Mutations in a minibinder against an Actinomycetes glyoxalase-like domain-containing protein

Target, the glyoxalase-like domain-containing protein: MNRLDHVLLGVRDLDAARERLRREWGLGTVPGGSPAPGVTNAVVPLEPPVYLELVTATDPGAGEAAAGLAAATALGDRLFTWAIEPDDLDAHAARLGIEPMSGGGNTGRWRLLGEVEPERPFFIEYDVARADRLAGWQRAYAEAAHDCAPGGVTYLEIGGEGLPSWTGEVDVPLRLAGGPPRLAAVGIASARGEIILR

Starting minibinder: SILERIKELVEELADVDDEKEVARKLREAFLEAIKELREKFADGDDDDEDEADEAVLNLYLAFKGLFRAVRDRRRRRRRR

Backbone model:
């Protein structure tokens, strides 16, 4: 079974977005870093190991990722895309006829399949054991000091038509909405009721 | 037109040696295009979220494409 890994929310101002999430919904954040040139982030730990990533372009001229993110947030903060932890990355690669990309970060290496883009999710496979990732996200959840005790993602609302054949089965309810391809909404469980991000 | 300006930028920036100047010019072009998009949707055209979504996606594709085209042209020019 493929699993939701995280959701990316593109924002125009990272500090303002972190403040707004706490003010409006009681969602805490953990400071991030710079995942790419001209991009900075922060994370909202949800039911481990799922999380929401706040991501902003600080310099759209610095790199391809920053340029794309600046465009995606041109009209305001916007759900950017989402990521799937695959049950078998190589099987998906063969099925889709595309090659994985390898990379690495502070916590180890990963492989990606697909582009990080608004039209569809990408797949990410970690070299770190799931139990260790789960423990790390449990600590991050406590560190965020949420006011609303968020749980997991309750659904994703998806625009466009081709998504189910791209993703296969995923462990989160998908609601198909029509319109241009994009992530249109995310539901998040919380002690204050369901939070809906758009 | 944003697309015409983008094509001109690819040719213009291919010969610029200074990577910081390339980044600066790309930043300026991207910010100008963003301003134009914001102006287009500022008229109170509140009836078509799908049109705004499509415009954002098109801008995303244009920015990524421009960055890649400039980088590829500069790499070929340096290799001769």
């Amino acid at each position: 079974m493929n699993r939701l890994d995280h959701v990316l929310l593109g924002v125009r101002d990272l500090d303002a977005a972190r403040e707004r999430l706490r003010r409006e919904w009681g969602l805490g954040t953990v400071p991030g870093g710079s995942p790419a040139p001209g991009v900075t982030n922060a994370v909202v730990p949800l039911e481990p190991p799922v999380y929401l990533e706040l991501v902003t372009a600080t310099d759209p001229g610095a790199g391809e990722a920053a340029a794309g993110l600046a465009a995606a947030t041109a009209l305001g903060d916007r759900l950017f895309t989402w990521a799937i932890e695959p049950d078998d990355l190589d099987a998906h690669a063969a099925r889709l006829g595309i090659e994985p990309m390898s990379g690495g970060g502070n916590t180890g290496r990963w492989r990606l399949l697909g582009e990080v883009e608004p039209e569809r999710p990408f797949f990410i496979e970690y070299d770190v054991a799931r139990a260790d990732r789960l423990a790390g996200w449990q600590r991050a959840y406590a560190e965020a000091a949420h006011d609303c005790a968020p749980g997991g993602v309750t659904y994703l609302e998806i625009g466009g038509e081709g998504l189910p054949s791209w993703t296969g089965e995923v462990d989160v309810p998908l609601r198909l909405a029509g319109g241009p391809p994009r992530l249109a909404a995310v539901g998040i469980a919380s002690a204050r009721g369901e939070i809906i991000l758009r | 037109s944003i697309l015409e300006r983008i094509k001109e930028l690819v040719e213009e920036l291919a010969d610029v040696d200074d990577e910081k100047e390339v980044a600066r010019k790309l930043r300026e072009a991207f910010l100008e295009a963003i301003k134009e998009l914001r102006e287009k949707f500022a008229d109170g055209d509140d009836d078509d979220e799908d049109e705004a979504d499509e415009a954002v996606l098109n801008l995303y594709l244009a920015f990524k494409g421009l960055f890649r085209a400039v980088r590829d042209r500069r790499r070929r020019r340096r290799r001769r």

Nothing here is measured: all structures and effects on binding are model predictions.

Mutant 1. E54T/F63W ranks far worse than the starting design. Both positions lie in binder helix 3. F63 rests against A67 and A71 of a target helix, whereas W63 finds no stable contact, and binder F30 and I34 lose their hold on target A67 and A70. Position 54 only grazes target P180 before and after. The larger indole may fit poorly against these alanines, though the mutations are not tested separately. The starting sequence remains the working design.

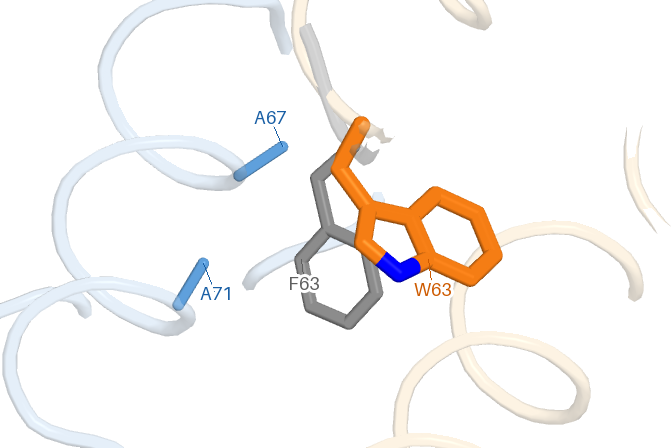
F63W beside target A67 and A71, with the old side chain gray, the new one orange and target residues blue. These views use one predicted model apiece and draw its polar contacts as dashes; only those that persist from model to model count as bonds in the text.

Mutant 2. With L57A/R68M, both in helix 3, predicted binding is essentially unchanged. A57 is too short to keep the leucine's contacts with target E119 and P181, and binder D50 and D53 lose packing around target P180. M68 still lies against target E64 but cannot form the arginine's salt bridges to E64 and E115. These interactions appear dispensable here. Neither mutation is kept.

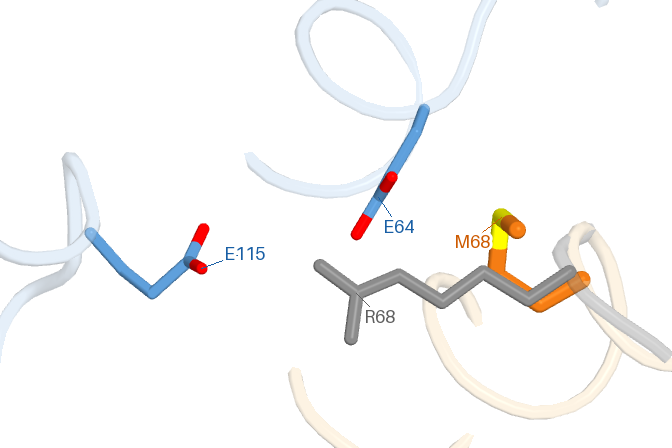
R68M with target E64 and E115.

Mutant 3. L31I/F41M, in helix 2, ranks about level with the working design. L31 only brushes target P60, and I31 has no lasting contact. M41 covers target L75 as F41 does, suggesting that a flexible nonpolar chain can replace the ring. Binder F67 also loses contact with target A62. The working design stays the same.

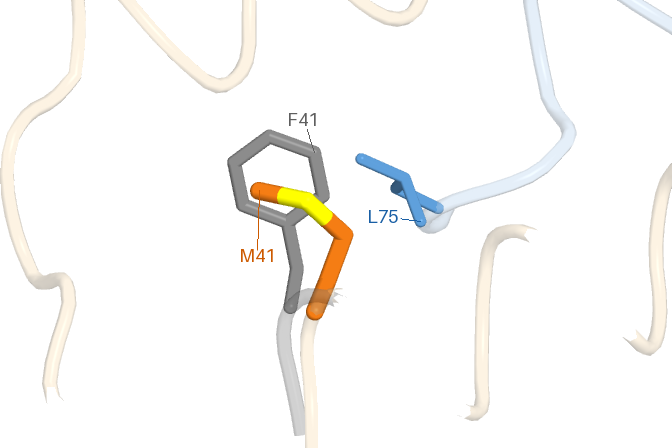
F41M next to target L75.

Mutant 4. L37Y/V56Q is predicted to weaken binding greatly. In the working design, L37 of helix 2 and V56 of helix 3 both meet target L75, and V56 also touches target A72 and R78. The mutant cannot be placed reliably on the target, so its contacts are unknown. Larger, more polar side chains plausibly disturb this hydrophobic cluster, but either mutation could be responsible. Both are dropped.

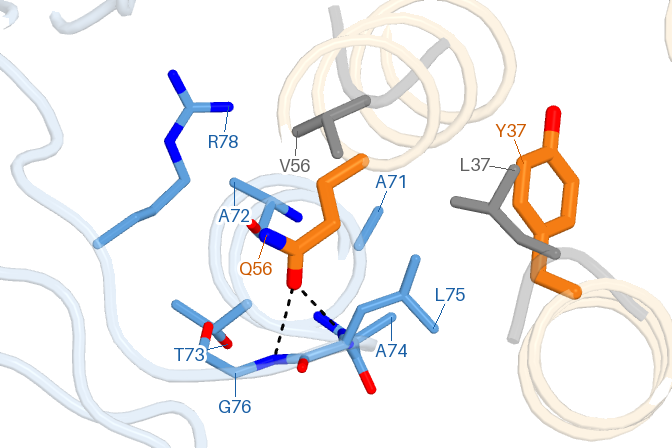
V56Q and L37Y near target A71, A72, L75 and R78.

Mutant 5. L59E/K64A underperforms badly in silico, with no dependable binding mode. Before mutation, binder L59 sits against target A71, while binder K64 touches target G68 and forms a salt bridge with target E64. These helix 3 changes put a carboxylate at a nonpolar contact and remove a positive charge facing an acidic region. Either could be costly, and neither is retained.

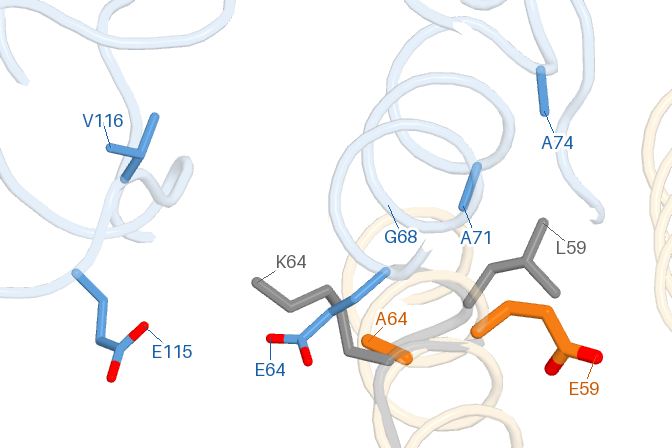
K64A and L59E superposed on the earlier design's pose, with target E64, G68, A71 and E115.

Mutant 6. L37K/R38F/D50Y/L57V is computed to be strongly unfavorable, and its placement is uncertain. The original L37 contacts target L75, R38 hydrogen-bonds to the backbone of target A74, and D50 and L57 touch target P180 and P181, respectively. A lysine beside the hydrophobic L75 is a reasonable suspect, especially as position 57 tolerates shortening in mutant 2. With four simultaneous changes, that remains an inference. The mutant is discarded.

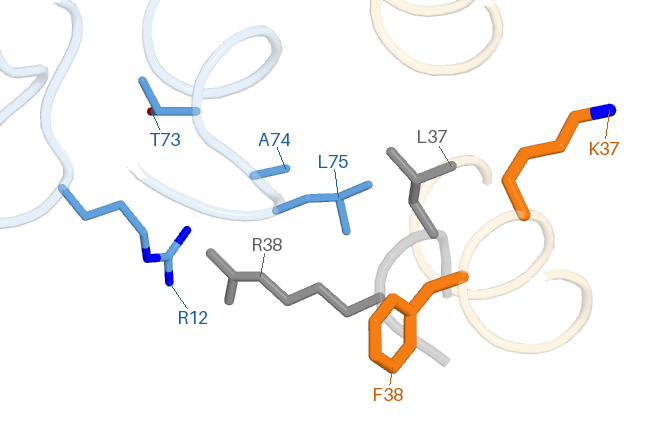
R38F and L37K beside target R12, A74 and L75.

Mutant 7. For F41D/V56A, predicted binding is sharply reduced. Binder F41 and V56 both normally cover target L75, and no trustworthy complex emerges once they are replaced. Aspartate brings charge to a nonpolar surface, unlike the methionine tolerated in mutant 3, and alanine offers less packing than valine. Together they probably leave L75 poorly covered. The working design is unchanged.

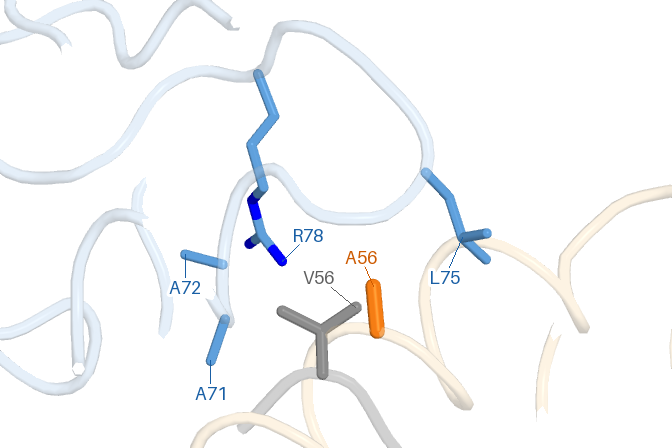
V56A with target A71, A72, L75 and R78.

Mutant 8. R38L/Y60F ranks neither better nor worse. In helix 2, L38 gives up the hydrogen bond to target A74, but it removes a positive charge near target R12 and gains contact with target L75. In helix 3, F60 keeps the ring's contacts with target G68, F80, E117 and P118, losing the hydrogen bond to the V116 backbone. Binder D53 and V56 also lose their interactions with target R78. Gains may offset losses, and neither hydrogen bond looks essential. The mutations are not carried forward.

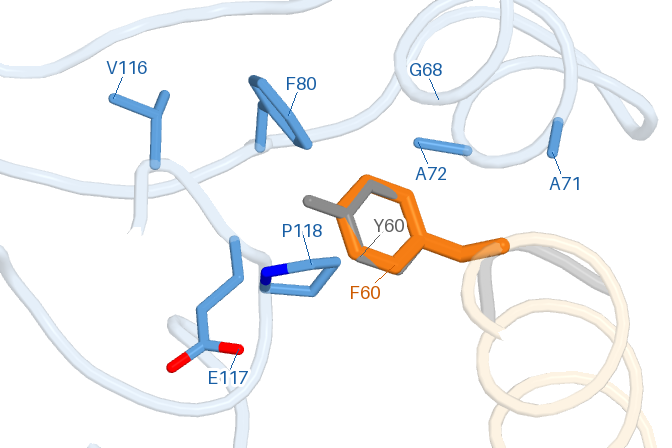
Y60F among target G68, F80, V116, E117 and P118.

Mutant 9. L26N/F67A ranks much worse, and the model cannot settle on a bound arrangement. L26 in helix 2 only skims target G61, whereas F67 in helix 3 spreads across target A62, G63 and E64. Losing that broad ring is the more obvious explanation, since alanine cannot span the same stretch. Asparagine might also destabilize helix 2. Both mutations are set aside.

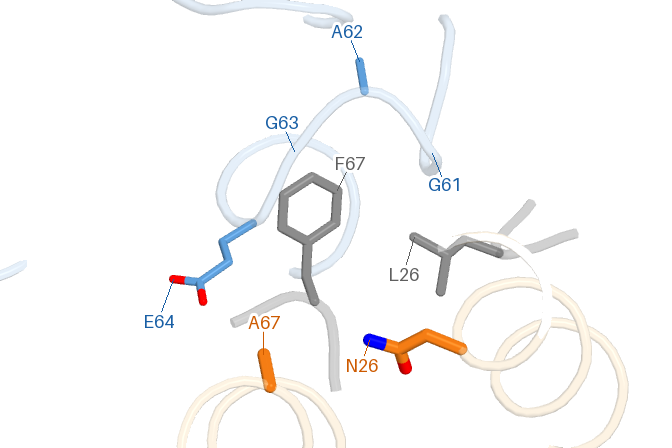
F67A and L26N along target G61, A62, G63 and E64.

Mutant 10. A23R/D53E is predicted to strengthen binding. A23 in helix 2 hardly reaches target G61, but R23 lies along G61 and A62 and forms a salt bridge with D59 in the same target loop. In helix 3, E53 keeps the salt bridge to target R78 and the packing against P180 and R182, though the salt bridge to R182 goes. Binder L31 and R38 gain packing with target P60 and A74, while V56 loses target R78. The arginine's reach and charge may explain the gain, but it is not tested alone. This mutant becomes the working design.

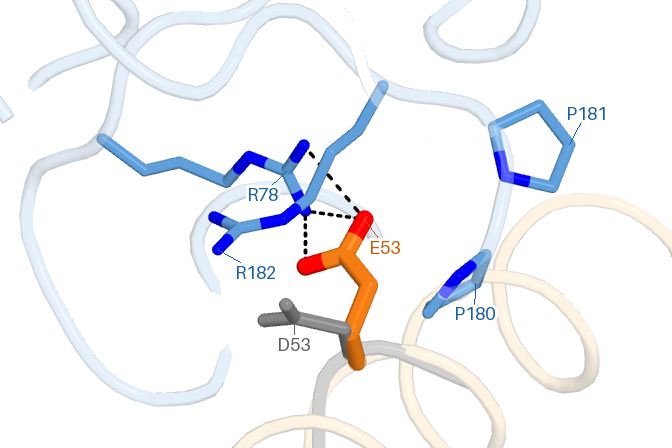
D53E with target R78, P180, P181 and R182.

Mutant 11. K64F/R68K is computed to be highly unfavorable, yielding no reliable complex. In the working design, both helix 3 residues form salt bridges with target E64 and E115. K68 preserves the positive charge, whereas F64 puts an uncharged ring among the carboxylates. Since mutant 2 tolerates a neutral residue at 68 and mutant 5 also lacks K64, that lysine looks like the more important charge. Neither mutation is adopted.

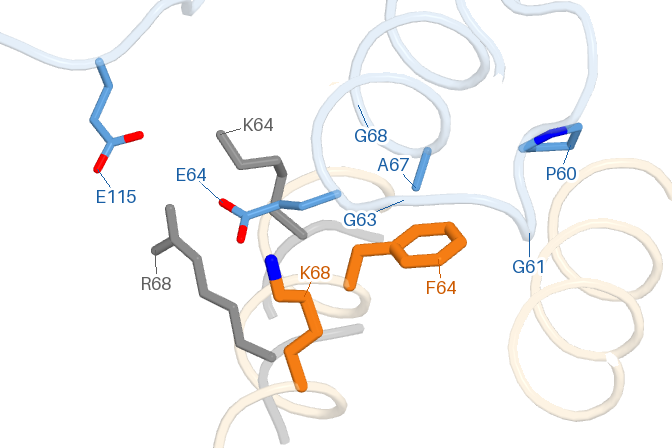
K64F and R68K superposed on the earlier design's pose, with target E64, A67, G68 and E115.

Mutant 12. F30Y/F41M/E53R/R68S is predicted to weaken binding severely, leaving the binder's position unresolved. E53R replaces the acidic partner of target R78 with a like charge, close to target R182 as well, so repulsion is a likely cause. Y30 adds a hydroxyl to a ring that meets target P60 and A67, and S68 removes the salt bridges to target E64 and E115. F41M is less suspect, given mutant 3. The working design stays as it is.

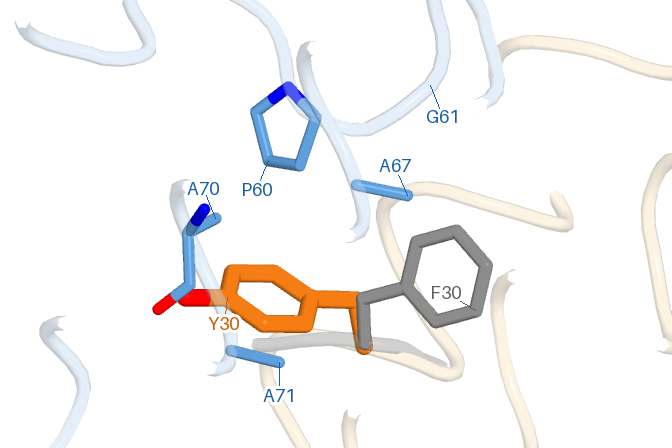
F30Y near target P60, G61, A67, A70 and A71.

Mutant 13. V16E/F30S/L57Q/Y60V outperforms the working design in silico. In helix 3, V60 gives up the tyrosine's contacts with target G68, F80, V116 and E117, keeps P118, and settles against A71 and A72. Q57 retains the leucine's contacts with target P118 and E119 and adds a hydrogen bond to the P181 backbone. In helix 2, S30 keeps target P60 but loses A67, and I34 gains target A71. Binder K64 shifts from target E64 and G68 toward E115 and a new salt bridge with E117. Loop position 16 has no steady target contact in either form. Trimming two aromatic residues may let the helices seat better, although no single mutation can be credited. All four are carried into the new working design.

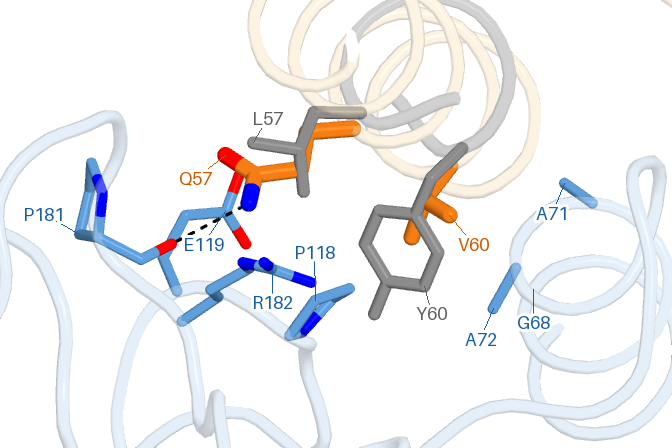
Y60V and L57Q with target A71, A72, P118, E119 and P181.

Mutant 14. With R23I/S30G/L37M/L59R, predicted binding is greatly reduced. I23 still touches target G61 but loses A62 and the salt bridge to D59. G30 no longer holds target P60 and may loosen helix 2. R59 only grazes target A71, which leucine covers, while M37 keeps target L75 and adds A74. Elsewhere, binder I34 loses target A71, and K64 trades its E115 packing and E117 salt bridge for a hydrogen bond to the target V116 backbone. These scattered losses probably add up. The mutant is not kept.

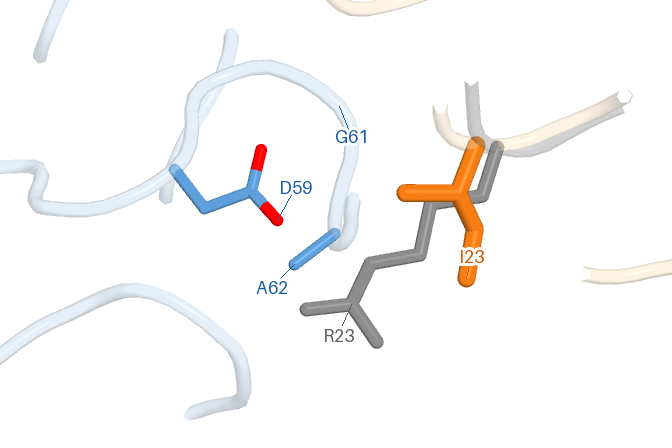
R23I beside target D59, G61 and A62.

Mutant 15. R23Y/L37F/R68P/R71L ranks far below the working design, and the binder docks differently. Y23 leaves the target's D59 loop for P118, E119 and P181, hydrogen-bonding to E119. F37 moves from target L75 to E64. P68 and L71 lie at target R78 and P180, away from E64, where the arginines sit before mutation. These contacts reflect relocation and say little about local fit. Lost salt bridges and a proline within helix 3 could both undermine the original arrangement. None of the mutations is retained.

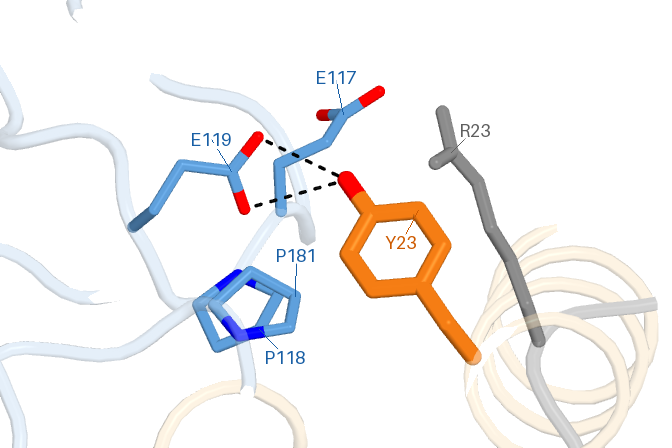
R23Y with target E117, P118, E119 and P181, with the earlier binder superposed on the mutant's pose.

The best design overall is mutant 13, which carries V16E/A23R/F30S/D53E/L57Q/Y60V relative to the start. It ranks better than the starting design, and its interface is predicted with confidence.

Final minibinder: SILERIKELVEELADEDDEKEVRRKLREASLEAIKELREKFADGDDDDEDEAEEAVQNLVLAFKGLFRAVRDRRRRRRRR

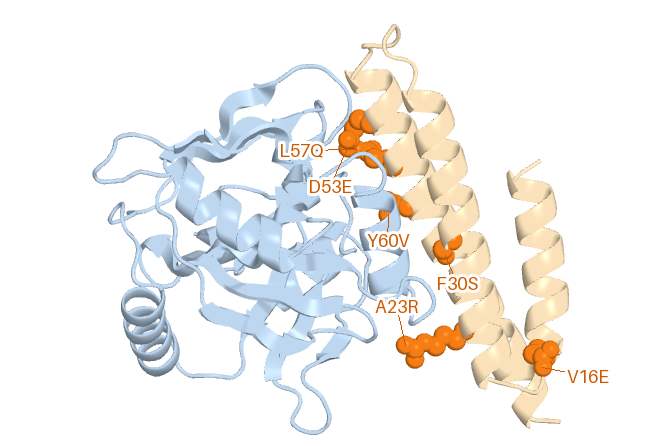
The final complex, with the target pale blue, the binder pale orange and side chains that differ from the start as orange spheres.

The predictions favor a nonpolar center that covers the target's alanine-rich helix and adjoining L75, with complementary charges around it. Because mutations always come in groups, preferences at individual positions are inferred. Binder L37, F41 and V56 surround target L75, with methionine tolerated at 41. Binder I34, L59, V60 and F63 meet target A71 and its neighbors, and F67 spans the stretch from target G61 to A67. Large rings are not needed everywhere, since the best design has serine at 30 and valine at 60.

At the edges, the predictions favor arginine at binder 23 for target D59, an acidic residue at 53 for target R78, and lysine at 64 for target E115 and E117. Glutamine at 57 offers a hydrogen bond to the target P181 backbone, while positions 38 and 68 can accept some neutral replacements. The changes to avoid are charges at 37, 41 or 59, extra bulk at 37 or 63, replacement of V56 or F67 by smaller or polar residues, loss of the positive charge at 23 or 64, charge reversal at 53, and glycine or proline within the binding helices.